# Fitting an antibody to a charged, greasy helix

How do you grip a helix whose greasy side chains lie among charges of both signs? Covering hydrocarbon is favorable, but burying a charge without a partner is costly. That is the problem posed by this site on a copper chaperone from Sinomicrobium.

Our target: MKKEIPAIVEIFRTDITDPVRADICALVLSRHFPHAGIDFDLEDTDHILRIEDSDIDPEGIISVLKSMGITGDLL

Our starting antibody Fv: VH: QVQLQESGPGLVKPSQTLSLSCTVSGGSIIEDFVVWSWIRQYPGKGLEWIGYILGGEIIRYNPSLKSRITISQHTSENQFSLKLNSVTVADTAVYYCARIAYDPDDHGAFDIWGQGTMVTVSS VL: QSVLTQPPSASGSPGQSVTISCTGTSSDVGILDDVSWYQHHPGKAPKLIISERNKRPSGVPDRFSGSKSGNTASLTVSGLQAEDEAEYYCSSNGPKPAYVFGGGTKLTVL

A model of the two together, with the target as the first chain:
């Protein structure tokens, strides 16, 4: 009998181009969403943010990005 | 004013591990949005970024060195450290610790540096 | 190839202006988007003098300015003074490595 919902993955395009800003962003996101898996792929032309969690609020993610001056679009 | 001070041995033998500490004074190592970094300067050459640590948990290394580096934060001692394994003469350099202060309107630059510590790798 | 190239030396007389260049050596040089400049007097800590967008930290004279055109970032020191004799390094952010430095320019005041 399964007791939990599988993890959900959401992918965002961002305007983050440098690793320091990405790492700071990851730290801030981890504090708002403490169970989330957070990964950046800055070599992708879309500067991808990947969020993995049991439940994801894409508007919440975008709101945190915006508070940091970062543009994020759900893909 | 925040100040940084490197400490560690000045002479290390080849194949050993170089261990350095950076003591932060006039401020706390756990400040939000502050990144602690190591940089080195070769004799007669330019600077090379080694790596940094953020929040005691997010660590990034220069790919050219990443198999040999460990950077750690020691919050109770207000310090962070560098270990570089399997050193050779090519690792002879002045080693600096430095701070990156994040600014949402600008990318981080190294705004505070230590005085540097000379490390010679020699038999 | 080196990612950031600086001339190894530069010189000027007191009161003149000197420009030090920092050139990306790859066609993929978004690396010049975040150029900063450091002044290093031997035996002292390096000092940040210019961050991207021509920002000067407190205590840095306004005779230091930064600019970028195409694939070249520039540091200009106007009203050259003896204390400006130092090594100057450009730096930029990239995805790998997160920070790169130019080879440095030794500025001599004649």

Every structure and binding change here is computed, not measured. Numbering is sequential along each chain. Antibody residues are labelled heavy-chain or light-chain; the rest are the target's. Each candidate modifies the best design so far, the incumbent, and is compared with it.

## The helix and its flanks

Heavy-chain I58T + light-chain K96N is predicted to preserve binding. The threonine keeps D23 but loses L27, and the asparagine gives up a salt bridge to E43. Neither lost contact seems essential, and the starting design stays.

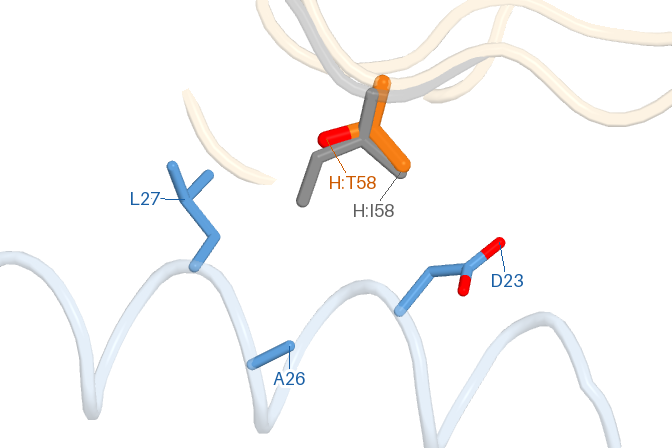
Heavy-chain I58T beside D23, A26 and L27, with the old side chain gray, the new one orange and target residues blue. Each close-up shows one of several predicted models, with close polar atoms joined by dashes; the text follows the consensus of the predictions, so the two can differ.

Under heavy-chain D32Y + L54P, modelled binding is severely impaired. Heavy-chain D32 paired with R31, while heavy-chain L54 lay against D23, I24 and L27. This candidate cannot be placed reliably, so we cannot say what replaces those contacts.

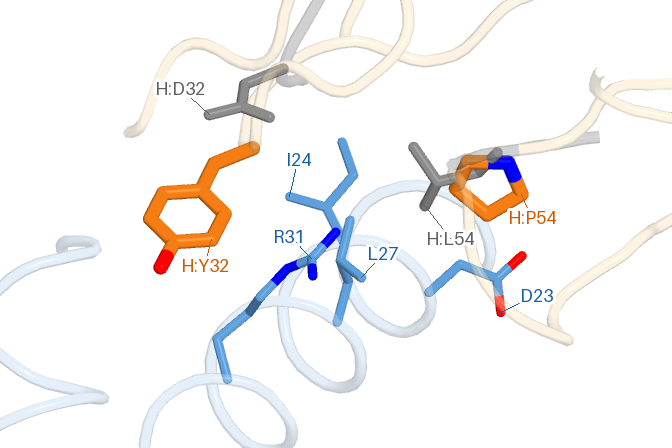
Heavy-chain L54P and D32Y with D23, I24, L27 and R31.

Following heavy-chain E57D + I58L + I100R, predicted binding is reduced. The arginine gains a salt bridge to D18, but both other positions lose L27, and contacts with P19 thin out. A new charge pair apparently cannot cover those losses.

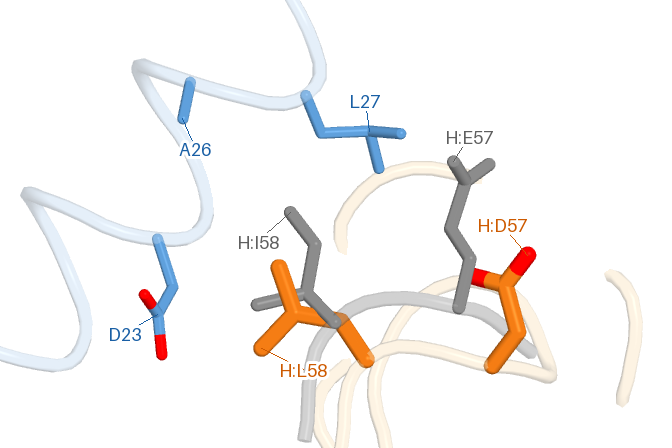
Heavy-chain I58L and E57D near D23, A26 and L27.

The expected consequence of heavy-chain H107G + light-chain K96Y is preserved binding. The histidine's hydrogen bond to D18 and contact with R21 disappear, as does the lysine's bridge to E43. Perhaps these polar groups are nearly as content in water. The incumbent stays.

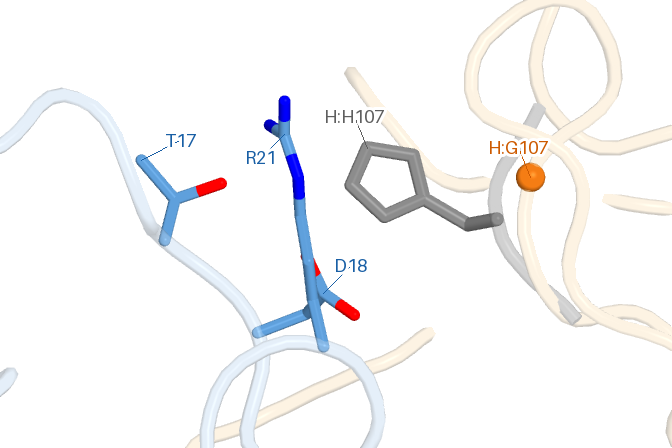
Heavy-chain H107G near T17, D18 and R21.

## Heavy-chain loops over I24 and L27

Binding under heavy-chain F33Y is predicted to improve. Both rings rest on I24 and V28, so the contacts do not explain what the hydroxyl adds. This becomes the incumbent.

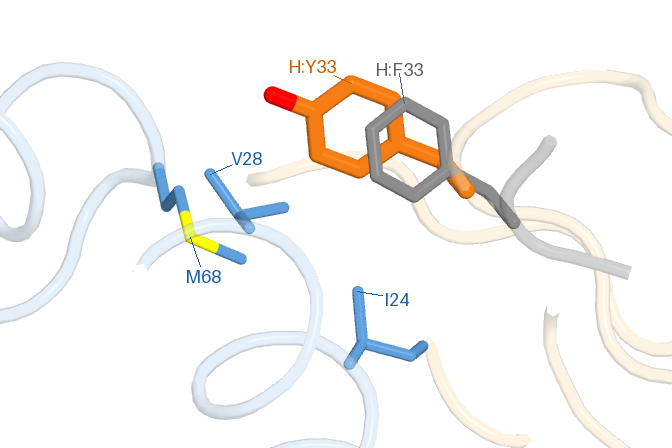
Heavy-chain F33Y with I24, V28 and M68.

Following heavy-chain L54D + light-chain G94L, computed binding falls sharply. The aspartate keeps L27 but loses D23 and I24, while the light-chain position only grazes P19 either way. A carboxylate probably suits this greasy spot beside acidic D23 poorly, though its effect is not isolated.

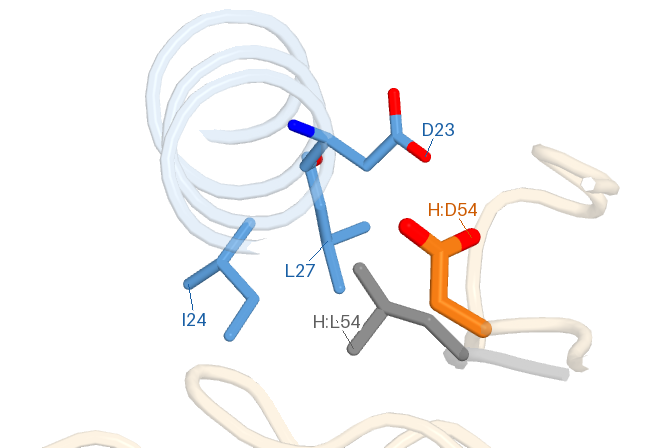
Heavy-chain L54D beside D23, I24 and L27.

Heavy-chain E57W + P104S weakens predicted binding. In the incumbent, heavy-chain E57 forms a salt bridge with R31; tryptophan trades that for contact with L27. The serine loses the proline's contact with M68, and heavy-chain Y102 lets go of M68 too.

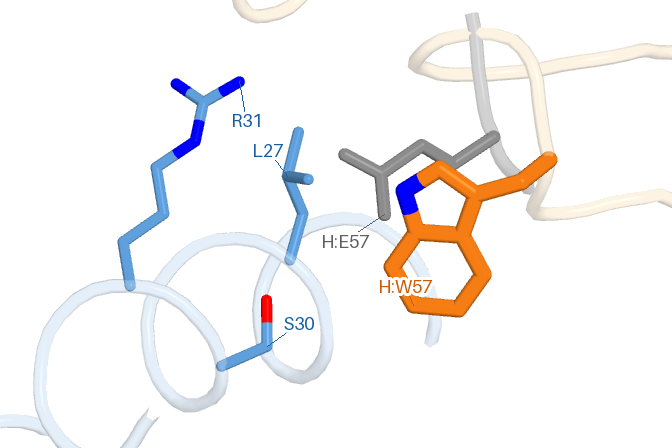
Heavy-chain E57W near L27, S30 and R31.

## The light chain around P19

Under heavy-chain G55N + light-chain A98P, modelled binding improves. The asparagine only brushes L27 and R31, and proline meets P19 as alanine did. Nearby, heavy-chain D32 and E57 gain L27, and heavy-chain V35 gains V20, so the loops may be settling differently. Both substitutions carry forward.

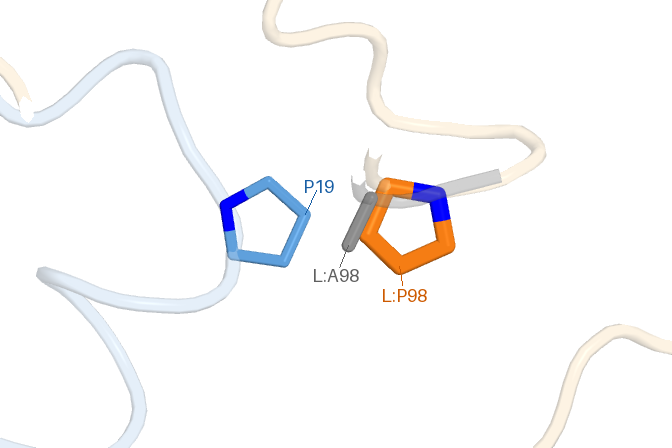
Light-chain A98P beside P19.

Following heavy-chain G108V + light-chain D34N + N93H, predicted binding is enhanced. Valine reaches V20 and R21, where glycine made no steady contact. Histidine adds a hydrogen bond to D18 and contact with P19. Light-chain N34 still only skims T17, but removes a negative charge that began near D18. Any of these could help, and all three join the incumbent.

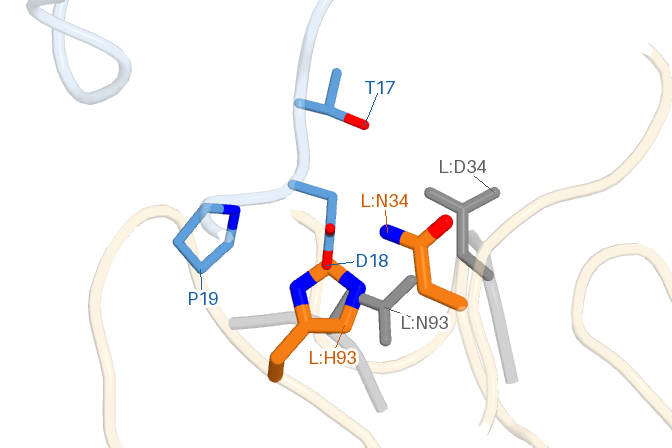
Light-chain N93H and D34N near T17, D18 and P19.

## Between R21, M68 and R31

The predicted consequence of heavy-chain E57Q + Y102L is much weaker binding. Look at what the tyrosine does: it covers R21, I24 and M68, and hydrogen-bonds to R21 and the M68 backbone. Leucine keeps only the packing against R21 and I24. Neutral glutamine also forfeits the R31 salt bridge.

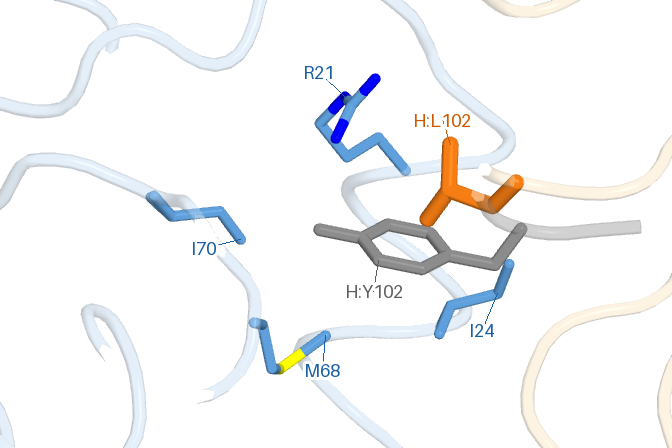
Heavy-chain Y102L among R21, I24, M68 and I70.

Binding under heavy-chain Y102M alone is impaired in the model. Methionine touches the same residues and even reaches I70, but the tyrosine's hydrogen bonds vanish, along with those from the heavy-chain D103 and D106 backbones to R21. Hydrophobic coverage appears insufficient here.

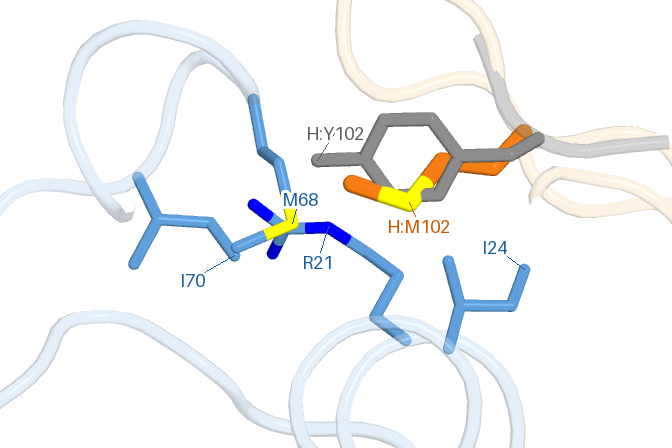
Heavy-chain Y102M among R21, I24, M68 and I70.

Following heavy-chain E57Y + Y102R + light-chain P97Y, expected binding is greatly reduced. Arginine finds the S67 backbone and keeps M68, but abandons I24 and R21, whose like charge may repel it. The R31 bridge from heavy-chain E57 goes, as does the proline's contact with P19.

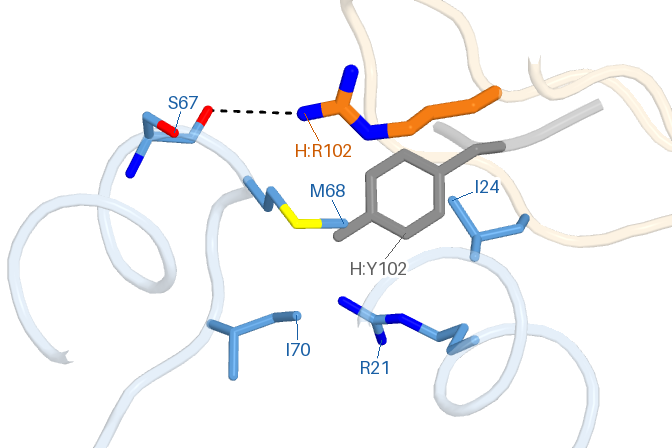
Heavy-chain Y102R with R21, I24, S67, M68 and I70.

Heavy-chain D32W + E57K is predicted to weaken binding. Both positions still touch L27, and tryptophan lies against R31, but neither can form a salt bridge with it. Replacing its acidic partners, one with a positive charge, is the likely cost.

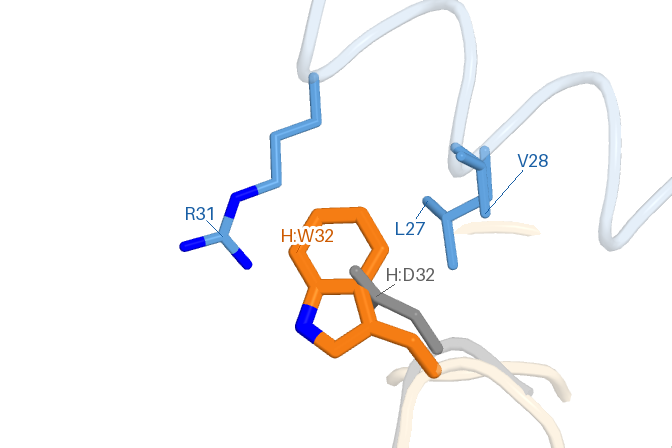
Heavy-chain D32W beside L27, V28 and R31.

Under heavy-chain Y33G, computed binding is severely impaired. Without the ring, V28 is uncovered and I24 scarcely reached. Heavy-chain D32 also loses L27, and heavy-chain Y102 its packing against M68, suggesting that the ring supports its neighbors.

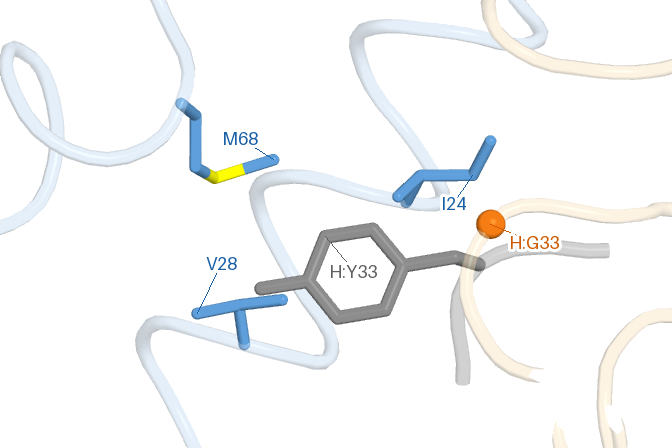
Heavy-chain Y33G with I24, V28 and M68.

## The acidic edge and the helix face

Following heavy-chain H107G + light-chain H93E + P95T, predicted binding drops steeply. Glutamate replaces a hydrogen bond to D18 with a like charge, and threonine loses the proline's contacts with L42 and E43. Heavy-chain H107 only brushed T17, and its removal was tolerated in an earlier candidate, so the light-chain substitutions are the likelier cause.

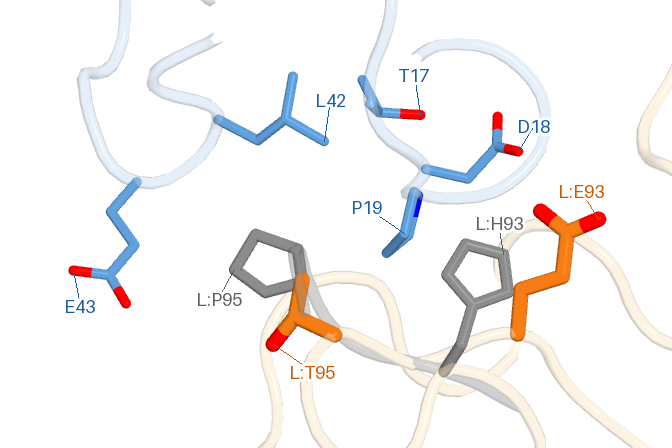
Light-chain H93E and P95T near T17, D18, P19, L42 and E43.

The modelled consequence of heavy-chain I58N + Y102F is weakened binding. Phenylalanine still covers R21, I24 and M68, but lacks the tyrosine's hydrogen bonds. That fits a role for the hydroxyl, although the asparagine also loosens contact with D23.

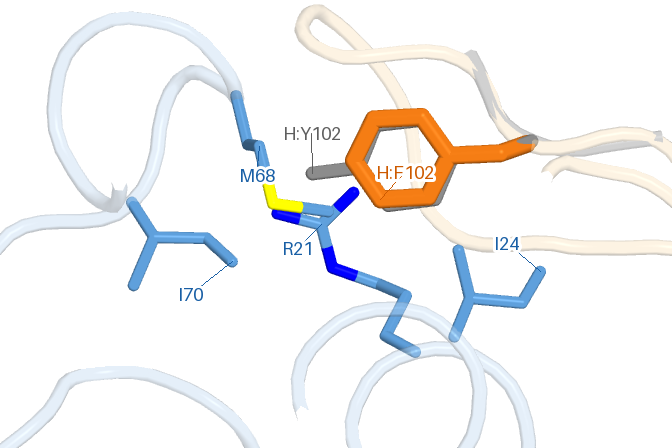
Heavy-chain Y102F among R21, I24, M68 and I70.

## What this site wants

The best design carries heavy-chain F33Y + G55N + G108V and light-chain D34N + N93H + A98P. It is predicted to bind far better than the start, with a confidently modelled interface.

Its sequence: VH: QVQLQESGPGLVKPSQTLSLSCTVSGGSIIEDYVVWSWIRQYPGKGLEWIGYILNGEIIRYNPSLKSRITISQHTSENQFSLKLNSVTVADTAVYYCARIAYDPDDHVAFDIWGQGTMVTVSS VL: QSVLTQPPSASGSPGQSVTISCTGTSSDVGILDNVSWYQHHPGKAPKLIISERNKRPSGVPDRFSGSKSGNTASLTVSGLQAEDEAEYYCSSHGPKPPYVFGGGTKLTVL

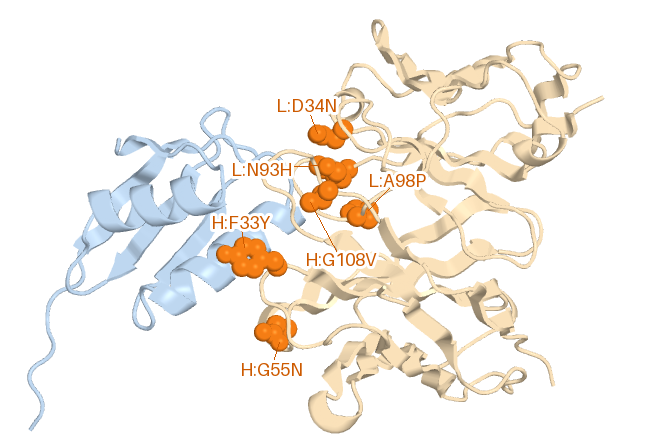
The final complex, with the target pale blue, the binder pale orange and side chains that differ from the start as orange spheres.

The predictions favor a hydrophobic center with matched polar edges. The clearest evidence is for heavy-chain Y33, a ring over I24 and V28, and heavy-chain Y102, which both packs and hydrogen-bonds between R21 and M68.

From combined substitutions, and so less certainly, they favor nonpolar heavy-chain L54 and V108 against the helix, acidic heavy-chain D32 and E57 facing R31, light-chain H93 bonding to D18, and light-chain P95 and P97 against L42 and P19. Heavy-chain Y52 and R60, which engage D23, and light-chain Y99, over P19 and V20, complete the interface but remain untested.

They disfavor negative charge beside D18 or D23, positive charge beside R21 or R31, stripping away the ring over I24 and V28, and trading a hydrogen-bonding tyrosine for hydrophobic bulk alone.